Biochemist: The target is Immunity protein 22 from Sphingobacterium, or possibly one domain of it, and the binder is a 94-residue minibinder.

Target sequence: MSRMSKAHIWVGFTRKKQSEFDKYFDQSKAFLFDSTGKEKNPSEVELSQFSKDLKKEYSFNEDFLFIYYAGEALLEIGELLAEMEDISSPEIVKEACIATGITEANAFFFYTDTNLKVNEPEKKFNDLTYIGFFDTTF

Starting binder: SEFEDMSKEELEEVFLAIGENFVDSIKNISDEDKKKLISLFKRLLYSKDDEEFFEVMKQIEDELDKVATEEEKLKFIFMVANQLRYIFRLIQSR

Co-folded model of the target and the binder:
Amino acid sequence: MSRMSKAHIWVGFTRKKQSEFDKYFDQSKAFLFDSTGKEKNPSEVELSQFSKDLKKEYSFNEDFLFIYYAGEALLEIGELLAEMEDISSPEIVKEACIATGITEANAFFFYTDTNLKVNEPEKKFNDLTYIGFFDTTF
Amino acid sequence: SEFEDMSKEELEEVFLAIGENFVDSIKNISDEDKKKLISLFKRLLYSKDDEEFFEVMKQIEDELDKVATEEEKLKFIFMVANQLRYIFRLIQSR
Repeated sequence: MSRMSKAHIWVGFTRKKQSEFDKYFDQSKAFLFDSTGKEKNPSEVELSQFSKDLKKEYSFNEDFLFIYYAGEALLEIGELLAEMEDISSPEIVKEACIATGITEANAFFFYTDTNLKVNEPEKKFNDLTYIGFFDTTF
Repeated sequence: SEFEDMSKEELEEVFLAIGENFVDSIKNISDEDKKKLISLFKRLLYSKDDEEFFEVMKQIEDELDKVATEEEKLKFIFMVANQLRYIFRLIQSR
């Protein structure tokens, strides 16, 4: 699947609890069509905070999103990234984290969409730092 | 979500309604091309597995390259397809 062949990865430390971390991605009010199949007014669509931070006017595909929240305490970055699956070269991600100054973290998420550009990569997304765009095993 | 309480049959109906409403929104599309796209949405709904679903989705995208504006194609890729995938997964869970 060429669209999922690369992932945008965020890593870092959040003081949020798991439920608060997950709420950032909540799309329960973000769908374009109602339960009769009719298109909603744009004012009735409430995008997730993730879509808002991406500067998108549309929902994201939940099949492309992978989230890991290890807990409230920091882990050594290698220990955290050991939980990262589906990325071709986790050591390259680790090196990028270290180069960015991230040697300890408690969460990551990645989004596998080669059609996506992250326009503000220096902005914190869900308290995490954008690390880059990396090959997946998909 | 409002879809999680729906029966399999209701989800199938709304899946097709979304596809048809999207096709009806495409400007300057021929009746022949509308029928082709609607047929592809039916194939998408009745995909046996994820592999077939994504294959049919690609065929829909390829057809949209021929008949839709860039704006209409982007709406499909980022809005319509995401919701159809969500509904498809609900149907499979029934």

What is the site like?

Structural biologist: It is mostly loop, around target residues F31 to E39 and K56 to N61, with D63 on a helix. All structures and binding outcomes here are computed by a model, not measured in an assay.

Biochemist: The first step is M79G with N82L, in the binder's fourth helix. M79 lies against target L32 and Y58, while N82 hydrogen-bonds to the S59 backbone and touches N61. Is association predicted to weaken or strengthen?

Structural biologist: It strengthens, making this the running best. G79 only grazes L32, L82 rests on S59 and N61, and binder F3 reaches target F31. Removing methionine's bulk may let the helix settle, though this step cannot separate the mutations.

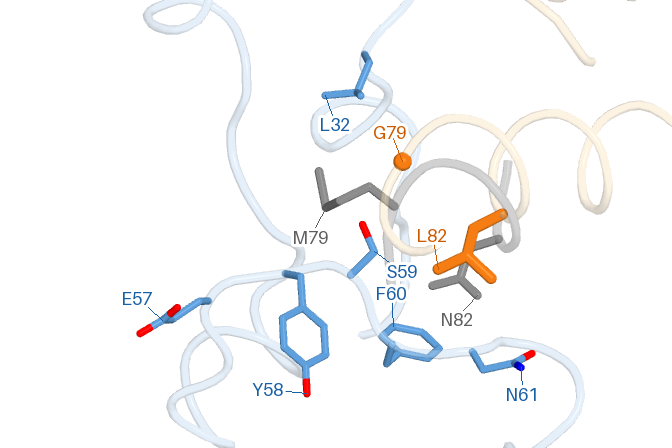
N82L and M79G near target L32 and E57 to N61, with old side chains gray, new ones orange and target residues blue. Only one of the repeated predictions is pictured each time, with dashes for its possible hydrogen bonds; some don't hold up in repeat predictions, and the text doesn't count them.

Biochemist: Next come E2H, I18H and N21Q. E2, in the binder's opening loop, hydrogen-bonds to target S35. On the first helix, I18 contacts target F33 and G37, and N21 bonds to the G37 backbone. Would these help or hurt?

Structural biologist: They hurt badly in the prediction and are dropped. The model cannot place the binder with confidence, so there are no contacts to interpret or to pin on one mutation.

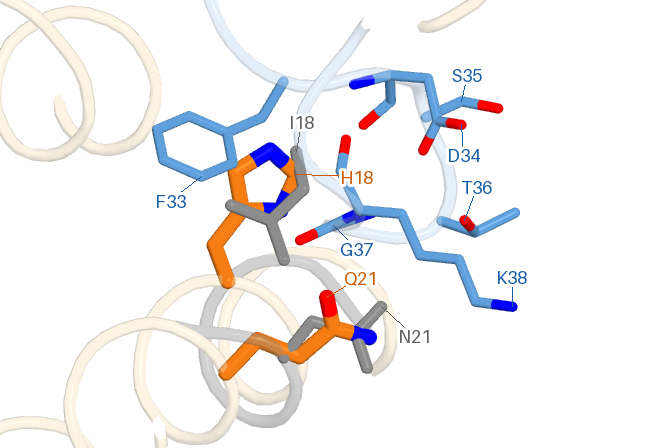
I18H and N21Q beside target F33 to K38.

Biochemist: Binder L74, on the fourth helix, has no stable contact with the target. Can I order L74K without worrying about losing binding?

Structural biologist: Yes, predicted binding improves, and K74 joins the running best. The lysine makes no lasting contact either, so the contacts don't explain the gain.

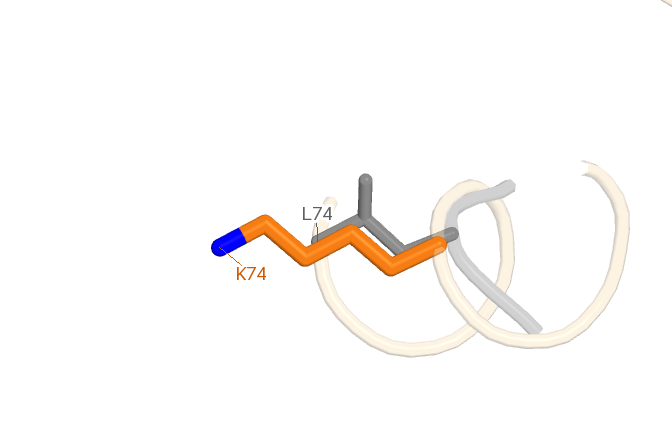
L74K, with no target residue close enough to be drawn.

Biochemist: Take E2F with L82M. E2 hydrogen-bonds to target S35, and L82 rests on S59 and N61. Does the pair improve or worsen binding?

Structural biologist: It worsens predicted binding, so neither stays. F2 still touches S35 but cannot bond through its side chain, and M82 retains only N61. Either loss could matter.

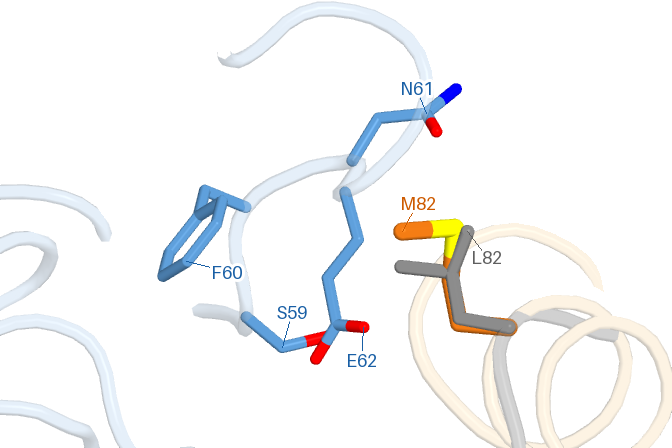
L82M beside target S59 to E62.

Biochemist: Now F3Y and Q83D. Binder F3, in the opening loop, covers target F31, D34 and S35. Q83, on the fourth helix, lies against F31 and F33 and bonds to the backbone of L32 and F33. Weaker association or stronger?

Structural biologist: Weaker, the model says, and both are discarded. Y3 adds a bond to the F33 backbone. D83 keeps the backbone bonds but trades packing against F33 for L32, and binder K75 loses L32. A short, charged side chain may suit this hydrophobic patch poorly, though tyrosine could share the blame.

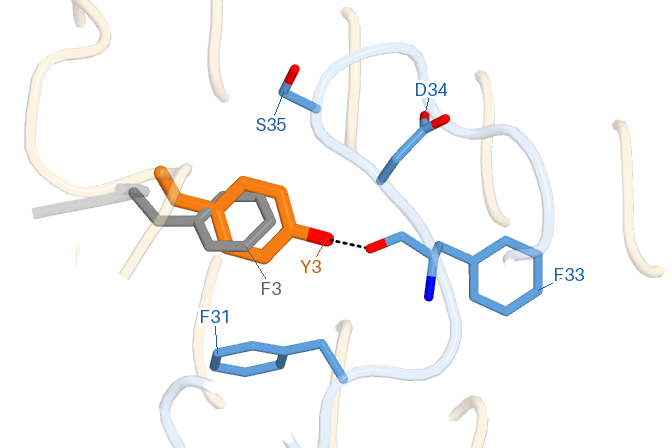
F3Y beside target F31, F33, D34 and S35.

Biochemist: What about Q83L with Y86N? Q83 has those same contacts, and Y86, a turn along, leans on target F31. Help or hurt?

Structural biologist: Predicted binding suffers greatly, so the running best stands. L83 still meets F31 and F33 but forms no backbone bonds, and N86 scarcely reaches F31. Binder F3 also loses F31, and L82 loses S59. The pair probably removes both polar anchoring and aromatic cover from one patch.

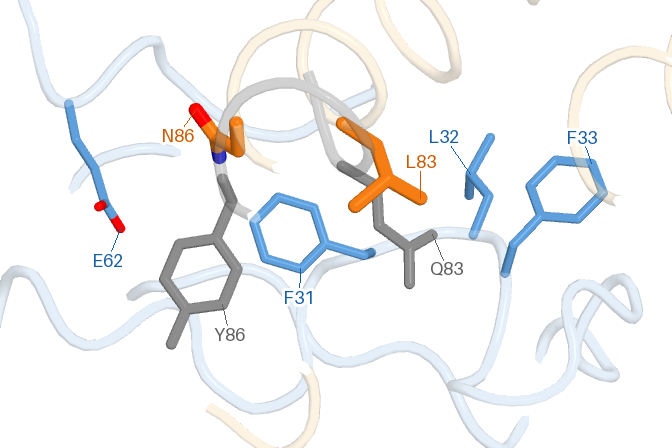
Q83L and Y86N near target F31, L32, F33 and E62.

Biochemist: V14, on the binder's first helix, touches target S35 and T36, and L82 touches S59 and N61. Is V14Q with L82Q safe to order?

Structural biologist: No, binding is expected to drop, and we keep neither. Q14 bonds to the D34 backbone but leaves T36, Q82 bonds to S59 and N61, and binder F78 gains a backbone bond to S59. These bonds may not repay the cost of stripping water from the amides.

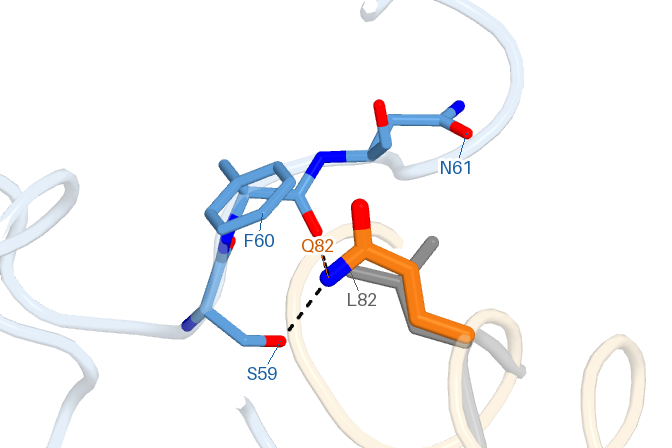
L82Q beside target S59, F60 and N61.

Biochemist: Binder F78, on the fourth helix, sits against target Y58. Can you tell me whether F78D improves or worsens binding?

Structural biologist: Neither; the prediction looks neutral, so F78 stays. D78 still meets Y58, forms a salt bridge with K56 and bonds backbone to backbone with S59. Binder K75 reaches Y58, but binder E71 comes near target E57, and that repulsion may offset the gains.

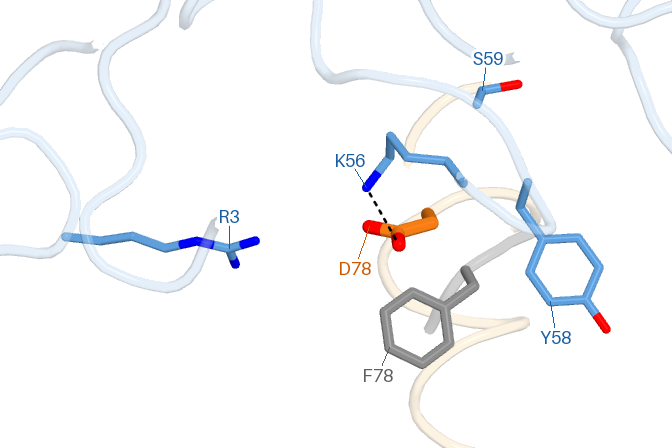
F78D among target R3, K56, Y58 and S59.

Biochemist: Binder K75 touches target L32 and forms a salt bridge with E39. Does K75V weaken or strengthen association?

Structural biologist: Neither in the model, and it is not adopted. Valine loses the bridge and only brushes L32, suggesting that this charge pair contributes little.

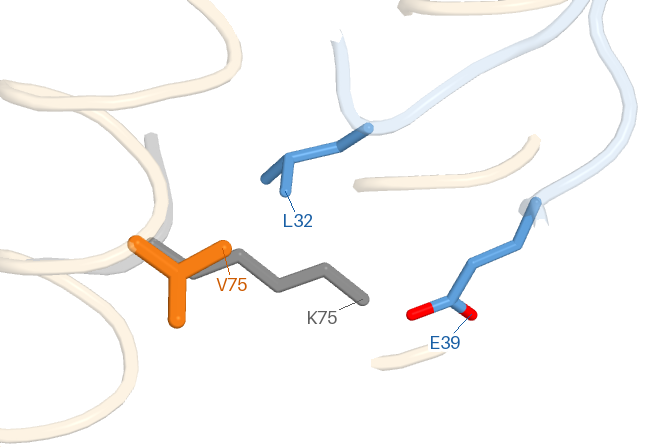
K75V near target L32 and E39.

Biochemist: Consider F3L, V80M and R85M. F3 covers target F31, D34 and S35. On the fourth helix, V80 touches target F33, and R85 forms a salt bridge with D63. Would they help or hurt?

Structural biologist: Neither, really; predicted binding is similar, and the running best is unchanged. L3 keeps F31 and S35, M80 keeps F33, and M85 hardly reaches D63. Other contacts shuffle: binder M6 gains S35, V14 loses T36, and L82 trades N61 for Q27. Gains and losses may cancel.

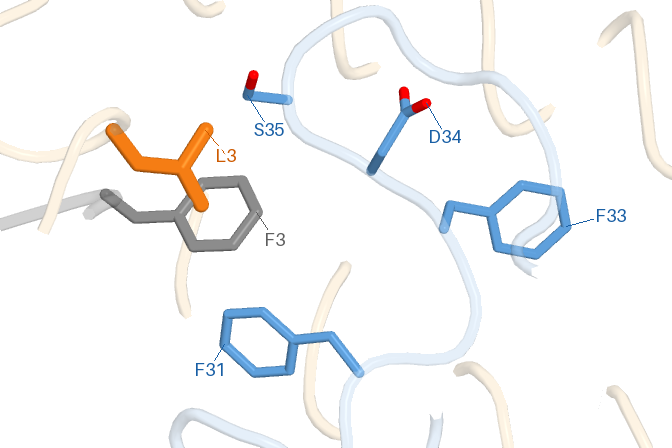
F3L beside target F31, F33, D34 and S35.

Biochemist: L82N restores the original residue where leucine rests on target S59 and N61. Can I order it without losing binding?

Structural biologist: Yes, predicted binding holds steady, though L82 remains in the running best. N82 regains its bond to the S59 backbone and touches N61, while binder F3 loses F31. Since either residue serves, M79G probably supplied the first step's gain.

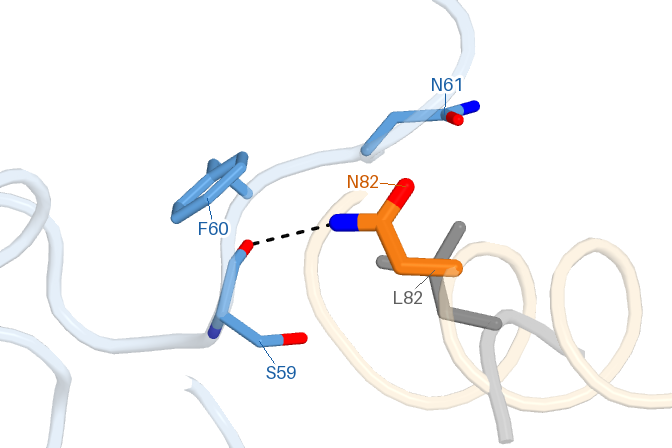
L82N beside target S59, F60 and N61.

Biochemist: S1, at the binder's tip, just grazes target S28. Does S1Y improve or worsen binding?

Structural biologist: It is predicted to worsen it and is set aside. Tyrosine grazes S28 too, so the contacts offer no explanation.

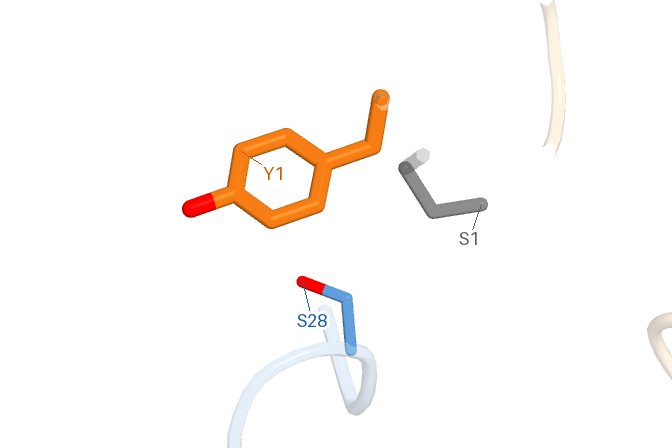
S1Y near target S28.

Biochemist: Then F22L with R85F. F22, on the binder's first helix, lightly touches target F33, and R85 pairs with D63. Does association weaken or strengthen?

Structural biologist: It weakens in the model, so both go. L22 has no persistent target contact, and F85 only skims D63. The variant with M85 tolerated losing that bridge, so the bulky ring or the change at 22 may be responsible.

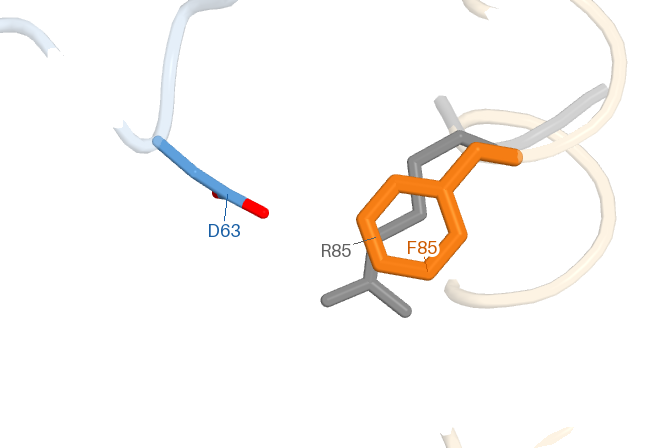
R85F near target D63.

Biochemist: Would R85P alone, replacing that same partner of target D63, help or hurt?

Structural biologist: It hurts predicted binding and is not kept. P85 loses contact with the target, and binder K75 leaves L32. Proline lacks the backbone hydrogen a helix needs, so it may distort this one.

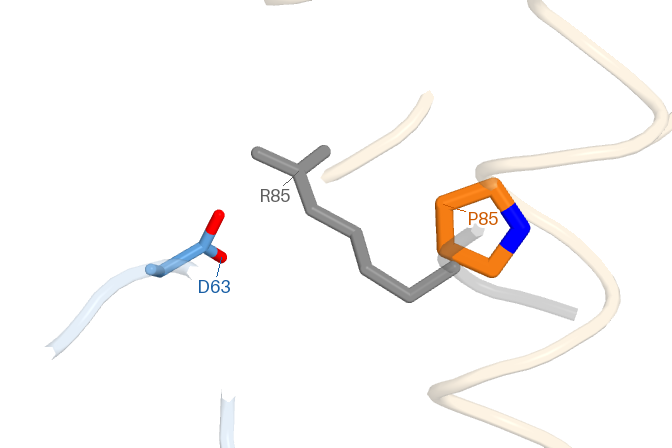
R85P near target D63.

Biochemist: Now D50E, F78D and R85K. D50, on the binder's third helix, has no regular target contact, F78 sits against target Y58, and R85 pairs with D63. Can I safely order these?

Structural biologist: Yes, binding is expected to improve, and all three enter the running best. E50 stays off the interface. D78 again engages K56, Y58 and S59, while K85 bridges to D63 and hydrogen-bonds to N61. Binder K74 now touches Y58 and pairs with E57, although binder E71 also approaches E57. F78D alone was neutral, so the gain seems to need at least one of its companions.

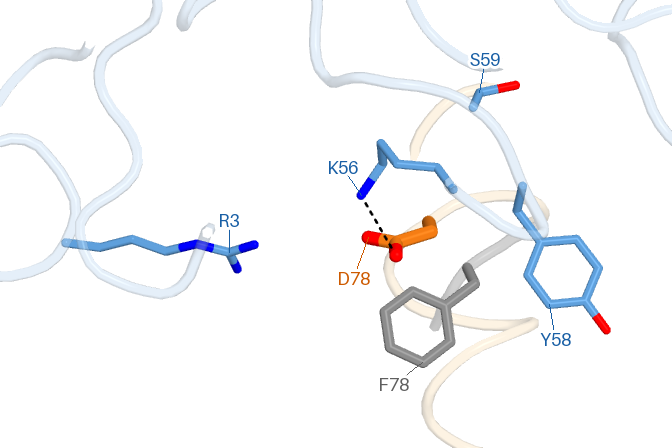
F78D among target R3, K56, Y58 and S59.

Biochemist: Take I18T with E71D. Binder I18 contacts target F33 and G37, and E71, on the fourth helix, sits near the like charge of target E57. Better or worse binding?

Structural biologist: Better, by prediction, and both are carried forward. T18 retains F33 but not G37, and the shorter D71 makes no consistent target contact. Easing the repulsion is a plausible reason, though neither mutation is tested alone.

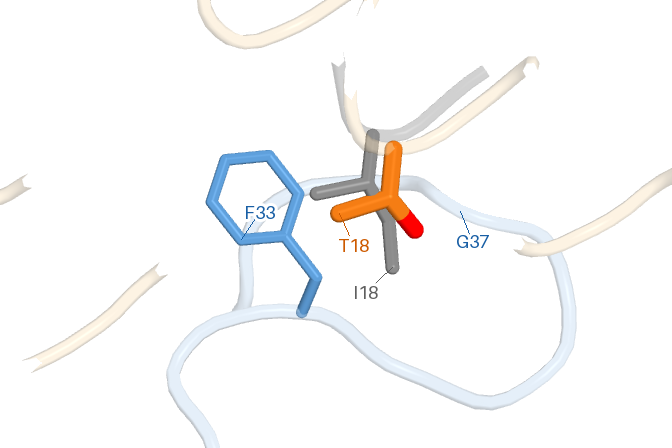
I18T beside target F33 and G37.

Biochemist: Which design is best overall?

Structural biologist: That one, carrying I18T, D50E, E71D, L74K, F78D, M79G, N82L and R85K. Its predicted binding is far better than the start's, and the model is confident about the interface.

Final binder: SEFEDMSKEELEEVFLATGENFVDSIKNISDEDKKKLISLFKRLLYSKDEEEFFEVMKQIEDELDKVATEDEKKKFIDGVALQLKYIFRLIQSR

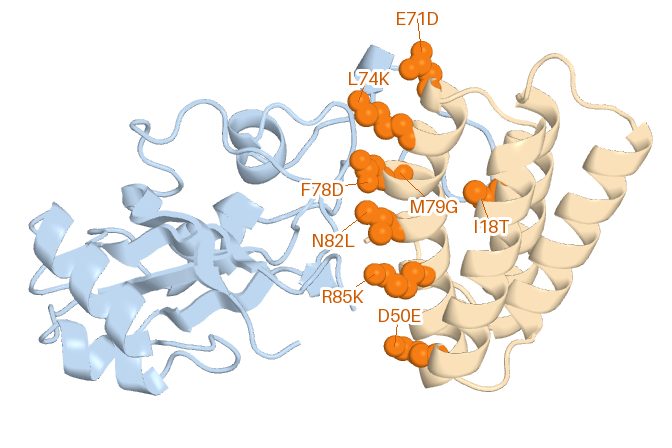
The whole final complex, with the target pale blue, the binder pale orange and side chains that differ from the start as orange spheres.

Biochemist: So what does this target want from a binder?

Structural biologist: The predictions favor covering target F31 and F33 with hydrophobic side chains, here binder F3, V80 and Y86, while glutamine at 83 bonds to the loop's backbone. Binder E2, V14, T18 and N21 line that loop from F33 to G37, though their individual importance is unresolved.

Along the target's other loop, they favor glycine at binder 79, leucine or asparagine at 82, and lysine at 74. Aspartate at 78 facing target K56 works alongside lysine at 85, which joins binder R89 at target D63. The charge at binder 75 looks dispensable.

They argue against proline at 85, tyrosine at 1, replacing Q83 and Y86 together, the combination of E2H, I18H and N21Q, and probably an acid reaching toward target E57. Extra hydrogen bonds do not guarantee better predicted binding.